Student: The target is the protein FliT from Marinobacter: MALILEQFDRLLDDMRHALVKEDWQGLSVLDASARPLVESLMAELRSGEVPTPLVQERLEELQAICQQAQSAAVASRDEARKALEGMRRTSSAARTYQDVSGRRSR

The starting nanobody, numbered sequentially rather than by an antibody scheme, is: EVQLVESGGGLVQAGGSLGLSCSASGLTDDGYSMGWYRQAPGKQREFVARIFPSGLKLYADTVKGRFTISRDNAKNTVYLQMNSLKPEDTAVYYCSSRRSYYGSYWGQGTLVTVSS

Folding the sequences together gives this model.
Amino acid sequence: MALILEQFDRLLDDMRHALVKEDWQGLSVLDASARPLVESLMAELRSGEVPTPLVQERLEELQAICQQAQSAAVASRDEARKALEGMRRTSSAARTYQDVSGRRSR
Amino acid sequence: EVQLVESGGGLVQAGGSLGLSCSASGLTDDGYSMGWYRQAPGKQREFVARIFPSGLKLYADTVKGRFTISRDNAKNTVYLQMNSLKPEDTAVYYCSSRRSYYGSYWGQGTLVTVSS
């Protein structure tokens, strides 16, 4: 098996692991590392050194990982936003009760 | 030797649902990912979905939200539930099995036709 395919599969494994762990910073680093590997893989595809189906499988998986990572990161952000809004409501309610308590405790 | 046999293909109306299954034999451990690819007439084979030993599921953007991959490890069987089918989902669907750092094994394919 060509060395570039093994390196690419290692990258895919690392990216899947980071995705499961929701390690967005790790995914960002791995994505940056992916670009030189993709360029090398495409160069070997153009030169005929790697079969088209093997490259296609891996690029489609990489694309799917990236799409799912973007969706999961957005969902995680929205979850945090919803949690913070709940805390805002609690803070507002607590302030109101403090005001009411202050007026009644004369 | 790993052998994969797809089943469940057929003709279905647009908007309908269809379930595919793939029975695997010859898997030597539980480290194989299982997946589905499809090839429409005149097009290159494209990735549809894959499930990994960790339970992670990946989907092509074109099927996300409509298709669900699942796996029964006891039966060495992977399933693809296809909902809200469109005519562009018409293709031969291939089951694939792969262990990291190895080549893939492929089934013979099962034809899915979605009529408008």
């Amino acid at each position: 098996m060509a060395l570039i395919l093994e390196q690419f599969d290692r990258l895919l494994d690392d990216m899947r692991h980071a995705l499961v762990k929701e390690d967005w910073q790790g995914l960002s680093v791995l994505d940056a590392s992916a670009r030189p590997l993709v360029e090398s893989l495409m160069a070997e595809l153009r030169s005929g050194e790697v079969p088209t189906p093997l490259v296609q499988e891996r690029l489609e998986e990489l694309q799917a990982i990236c799409q799912q990572a973007q969706s999961a990161a957005v969902a995680s952000r929205d979850e945090a936003r919803k949690a913070l809004e709940g805390m805002r409501r609690t803070s507002s309610a607590a302030r109101t009760y403090q005001d009411v308590s202050g007026r009644r405790s004369r | 030797e790993v052998q994969l046999v797809e089943s469940g293909g057929g003709l279905v109306q647009a908007g309908g649902s269809l379930g595919l299954s793939c029975s695997a034999s010859g898997l030597t451990d539980d480290g194989y990912s299982m997946g589905w690819y499809r090839q429409a007439p005149g097009k290159q084979r494209e990735f549809v979905a894959r499930i990994f030993p960790s339970g992670l599921k990946l989907y092509a953007d074109t099927v996300k939200g409509r298709f669900t991959i699942s796996r029964d490890n006891a039966k060495n069987t992977v399933y693809l539930q296809m909902n809200s089918l469109k005519p562009e989902d018409t293709a031969v669907y291939y089951c694939s099995s792969r262990r990291s750092y190895y080549g893939s094994y492929w089934g013979q394919g099962t034809l899915v036709t979605v009529s408008s």

Tutor: All structures and binding effects here are predicted from modelled interfaces, not measured.

Student: How does the binder mutant R50S+Y59D fare? Both mutations sit in CDR2.

Tutor: It ranks worse. Neither it nor the starting binder has a reliable pose, so contacts cannot say why.

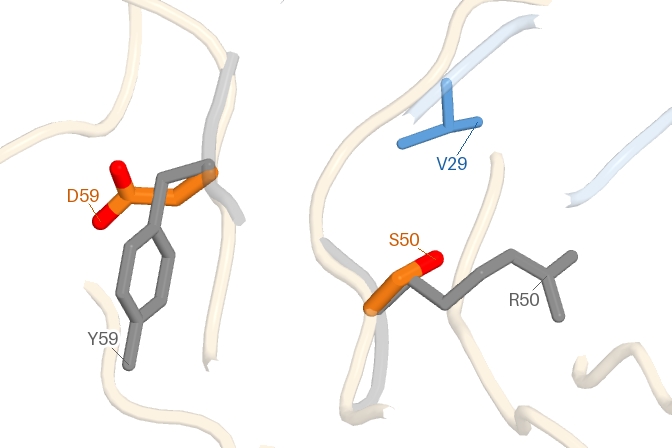
R50S+Y59D near target V29, with old side chains gray, new ones orange and target residues blue. These views use one predicted model apiece and draw its polar contacts as dashes; some don't hold up in repeat predictions, and the text doesn't count them.

Student: What about L56I, also in CDR2?

Tutor: Predicted affinity decreases. The binder's placement stays uncertain, leaving the cause open.

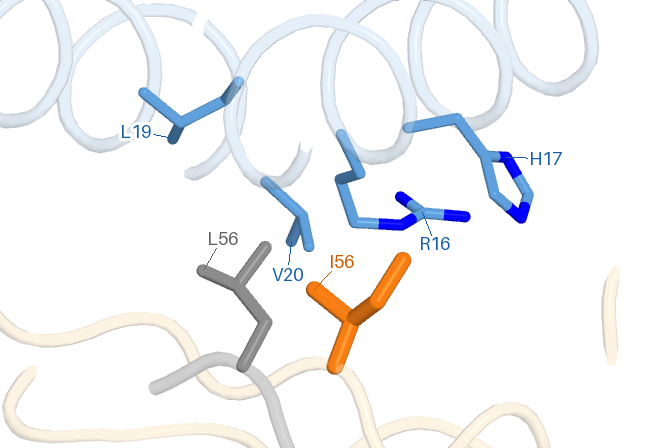
L56I with target R16, H17, L19 and V20.

Student: And L56S+S104N, which changes CDR3 as well?

Tutor: It comes out behind in the prediction, again without a trustworthy interface to interpret.

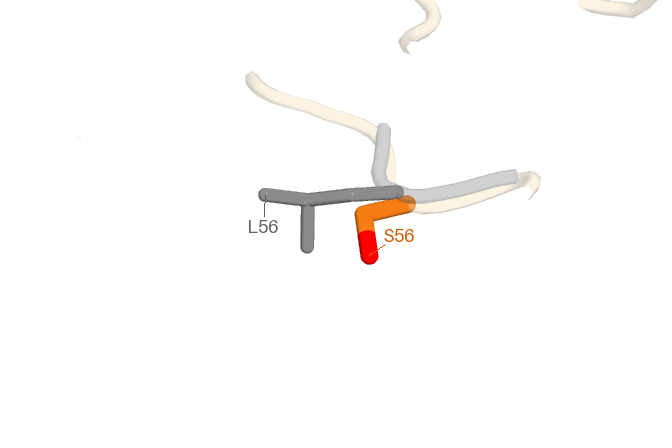
L56S, with no target residue near enough to draw.

Student: What does L56F do?

Tutor: Predicted affinity increases, and this becomes the parent sequence. The binder now has a credible pose, with F56 against target R16, L19 and V20. An aromatic ring probably covers that largely nonpolar patch better than leucine, isoleucine or serine.

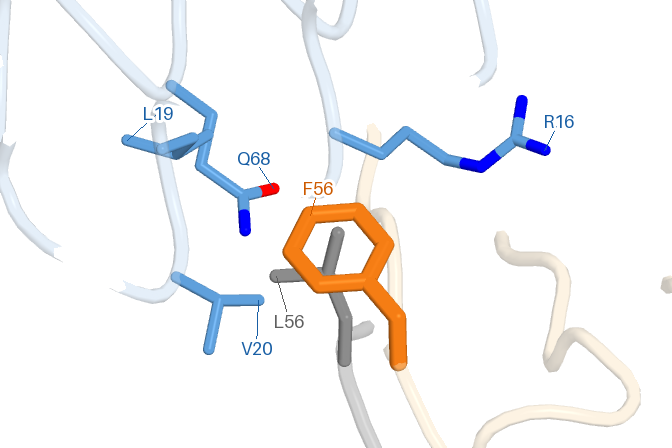
L56F with target R16, L19, V20 and Q68.

Student: In CDR2, F52 rests on target R16, and Y59 has a backbone hydrogen bond with target Q68. What happens with F52S+Y59N?

Tutor: It ranks far worse, and the pose becomes uncertain. Losing the ring against R16 may contribute, but the mutations cannot be separated.

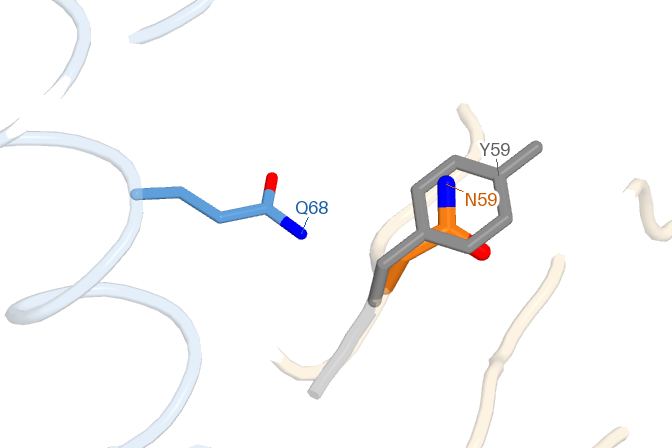
Y59N with target Q68.

Student: Binder L58, in CDR2, nestles among target E61, A64, I65 and Q68. How about L58F?

Tutor: Predicted affinity decreases sharply, with no dependable pose. That spot on the target helix probably fits leucine but cannot accommodate a rigid, larger ring.

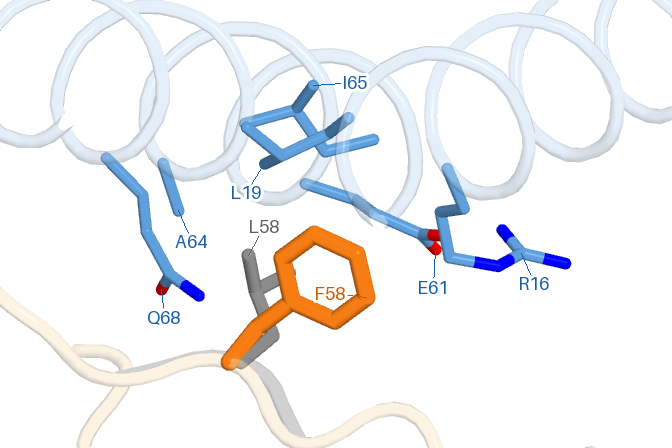
L58F overlaid on the parent pose, with target E61, A64, I65 and Q68.

Student: F52L+Y101R replaces the ring on target R16 and a CDR3 tyrosine that touches target L5 and E6, with a backbone hydrogen bond to D9. The result?

Tutor: It falls far behind in the prediction and cannot be placed reliably. Either lost ring, or the added charge, could be responsible.

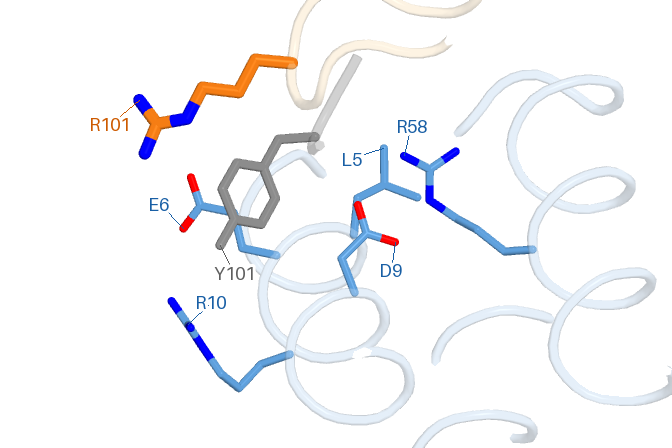
Y101R overlaid on the parent pose, with target L5, E6, D9, R10 and R58.

Student: And F52Y+Y59R, at the positions facing target R16 and Q68?

Tutor: Predicted affinity increases greatly, giving a new parent sequence. Y52 still lies against R16 and adds a hydrogen bond to target E61, a natural partner for a hydroxyl. R59 keeps the backbone bond and also packs against Q68, while binder K64 gains a hydrogen bond to target S71. Both mutations may contribute.

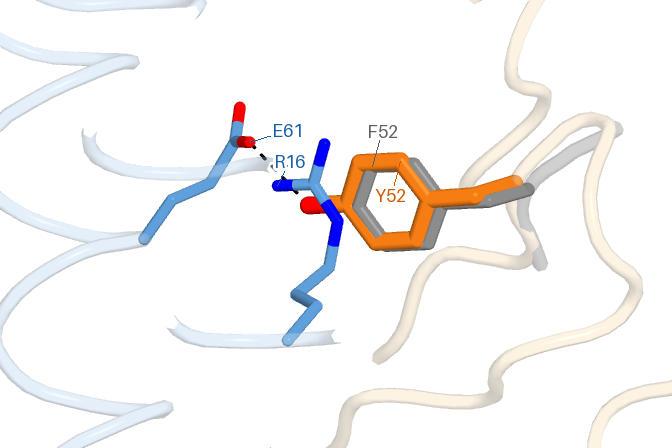
F52Y with target R16 and E61.

Student: Y52D+L58Q changes that tyrosine and the leucine against target E61, A64 and I65. How does it rank?

Tutor: Far worse, without a settled pose. Aspartate may be repelled by E61, and polar glutamine may suit the leucine's niche poorly.

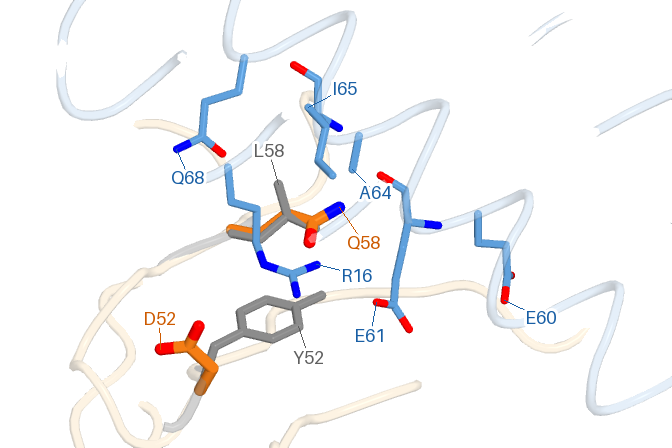
Y52D+L58Q overlaid on the parent pose, with target R16, E61, A64 and I65.

Student: What about R59K+G103S? R59 contacts target Q68, and G103 in CDR3 only grazes target L54.

Tutor: Predicted affinity is essentially unchanged, so the parent sequence stays. K59 retains the backbone bond without the packing, suggesting that packing matters little. S103 remains peripheral.

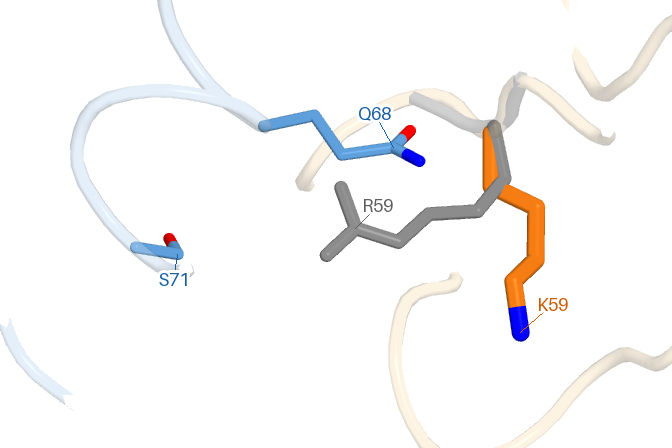
R59K with target Q68 and S71.

Student: And Y52W+G103R, replacing the tyrosine on target R16 and E61 along with that glycine?

Tutor: It ranks far worse. W52 touches both residues but lacks the hydrogen bond, and R103 hardly reaches target L54. Binder L58 loses its packing on E61, and R59 its backbone bond to target Q68, so the added bulk may displace CDR2.

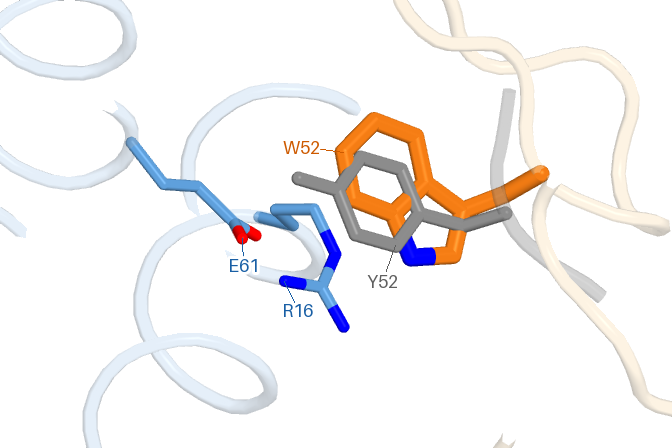
Y52W with target R16 and E61.

Student: R98 in CDR3 forms salt bridges with target E57 and E61 but sits near the like-charged target R58. What does R98Y do?

Tutor: Predicted affinity decreases steeply, and the pose is no longer reliable. Pairing with the glutamates apparently outweighs any repulsion.

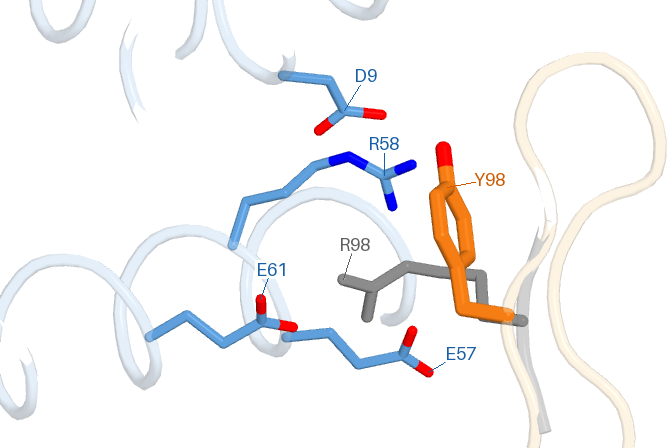
R98Y overlaid on the parent pose, with target D9, E57, R58 and E61.

Student: Binder R50 makes a salt bridge with target E61, and Y101 lies against target E6 and D9. How does R50N+Y101H fare?

Tutor: It comes out far behind in the prediction. N50 scarcely reaches E61, while H101 keeps the E6 contact and the backbone bond to D9. The missing salt bridge is a plausible cause, though it is not isolated.

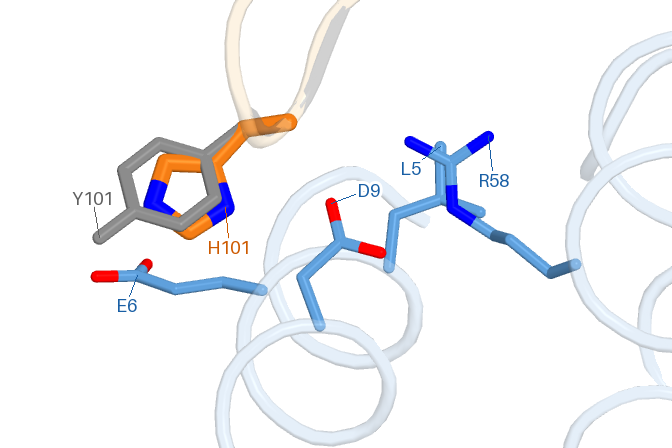
Y101H with target L5, E6, D9 and R58.

Student: Y52F+S100Y alters the tyrosine bonded to target E61 and a CDR3 serine that just brushes target D9. What follows?

Tutor: It ranks worse. F52 stays against target R16 and Y100 meets target D13, but that new contact may not repay the lost hydrogen bond.

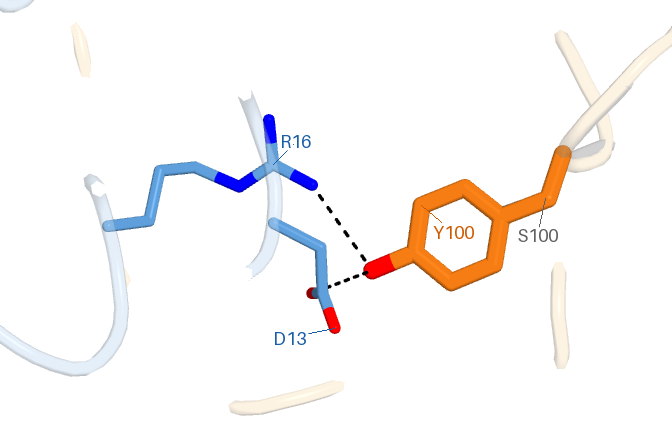
S100Y with target D13 and R16.

Student: And R59W+Y101N, where the old residues touch target Q68, and E6 and D9, respectively?

Tutor: It draws about level in the prediction and is not carried forward. W59 packs against Q68, N101 against E6, and both backbone bonds survive, which may explain why such different side chains are tolerated.

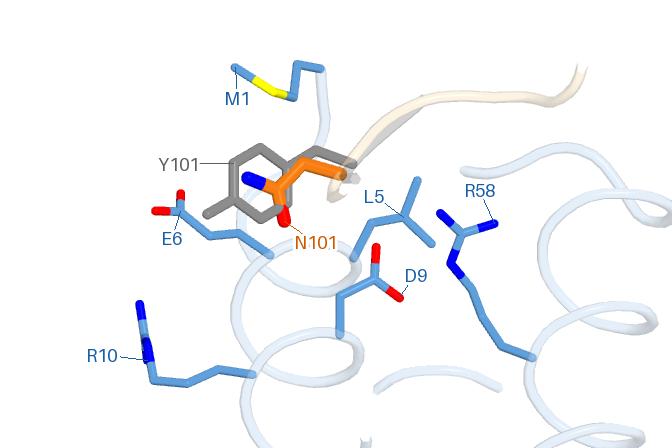
Y101N with target M1, L5, E6 and D9.

Student: What of Y52Q+Y101V, replacing the tyrosines on target R16 and E61, and on E6 and D9?

Tutor: Predicted affinity decreases greatly. Q52 touches R16 without bonding to E61. V101 contacts target L5 and E6, and its backbone bond moves from D9 to target R58, while binder Y102 loses its own bond there. Disruption in either loop could account for it.

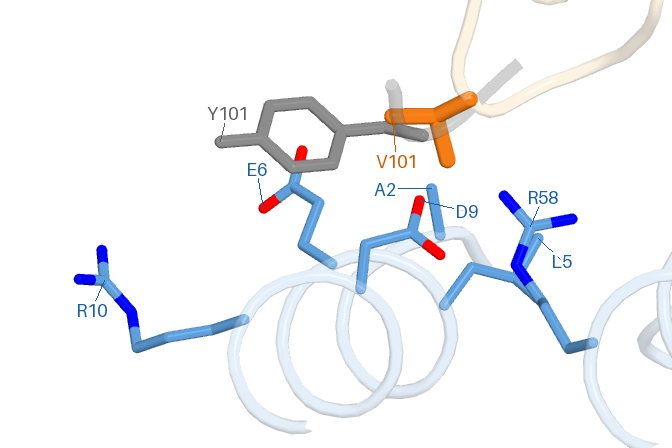
Y101V with target L5, E6, D9 and R58.

Student: Binder K57, in CDR2, has a backbone hydrogen bond with target Q68, and S100 skims target D9. How about K57R+S100P?

Tutor: It comes out ahead in the prediction and becomes the parent sequence. Both positions keep their contacts, and binder Y101 now also reaches target M1. Proline might steady CDR3, but the contacts do not show which mutation helps.

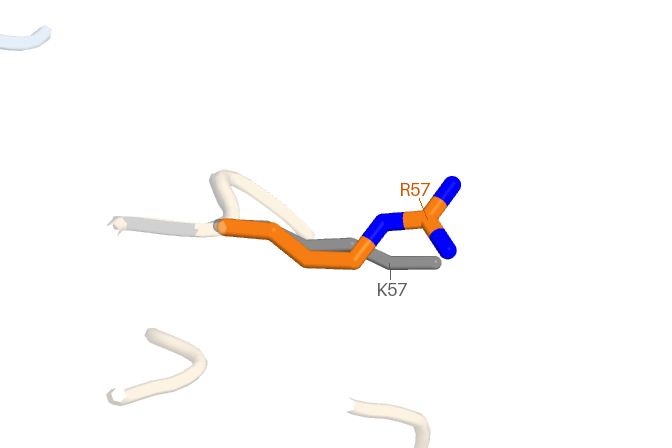
K57R, with no target residue near enough to draw.

Student: And R59H+Y101L? R59 sits against target Q68, and Y101 against target M1, E6 and D9.

Tutor: It ranks far worse. Both backbone bonds persist, but packing on Q68, M1 and D9 goes, and framework F47 in the binder loses its backbone bond to target E60. That distant loss suggests a wider shift of the interface.

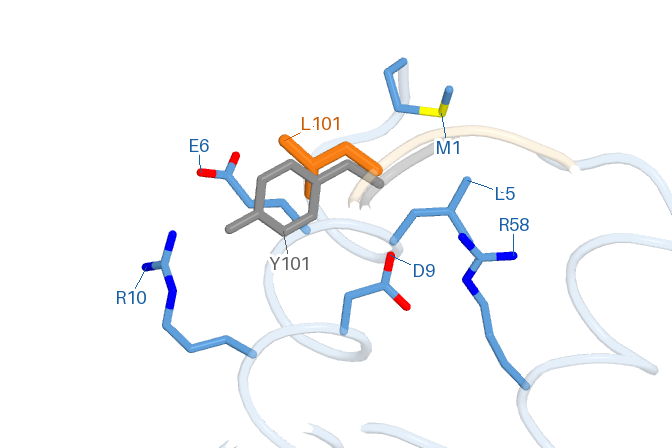
Y101L with target M1, L5, E6 and D9.

Student: What does Y101S do by itself, replacing that same tyrosine?

Tutor: Predicted affinity holds about steady, and the parent sequence is kept. S101 preserves the contact with target E6 and the backbone bond to D9, so the ring seems dispensable.

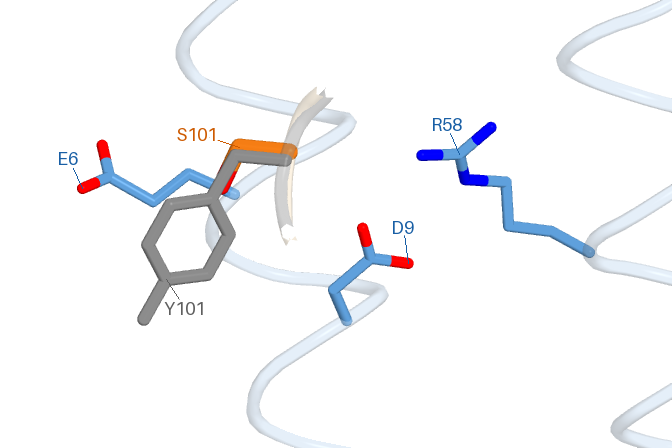
Y101S with target E6, D9 and R58.

Student: Which sequence is best overall?

Tutor: The one carrying F52Y+L56F+K57R+Y59R+S100P, which ranks far better than the start and has a confidently modelled interface: EVQLVESGGGLVQAGGSLGLSCSASGLTDDGYSMGWYRQAPGKQREFVARIYPSGFRLRADTVKGRFTISRDNAKNTVYLQMNSLKPEDTAVYYCSSRRPYYGSYWGQGTLVTVSS

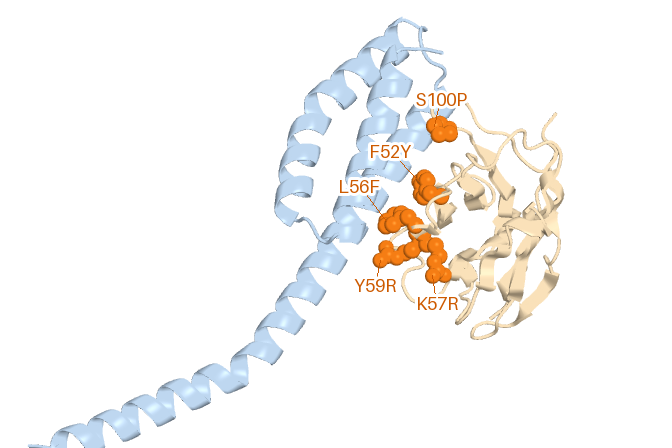
The final complex, with the target pale blue, the binder pale orange and the mutated side chains as orange spheres.

Student: So what does FliT want from a binder?

Tutor: The predictions favor phenylalanine at binder position 56, covering target R16, L19 and V20, and leucine at 58, against target A64 and I65. They favor tyrosine at 52, whose ring lies on R16 while it hydrogen-bonds to target E61. Positive charge suits the acidic patch: arginine at 98 for target E57 and E61, and probably arginine at 50 too.

Binder positions 57, 59 and 101 take part in backbone hydrogen bonds and accept some side-chain variety, though not every combination, and proline fits at 100. The predictions argue against a ring at 58, smaller replacements at 56 and removing the salt bridges. Every mutant that gives up Y52 also ranks lower, although always with a second mutation alongside.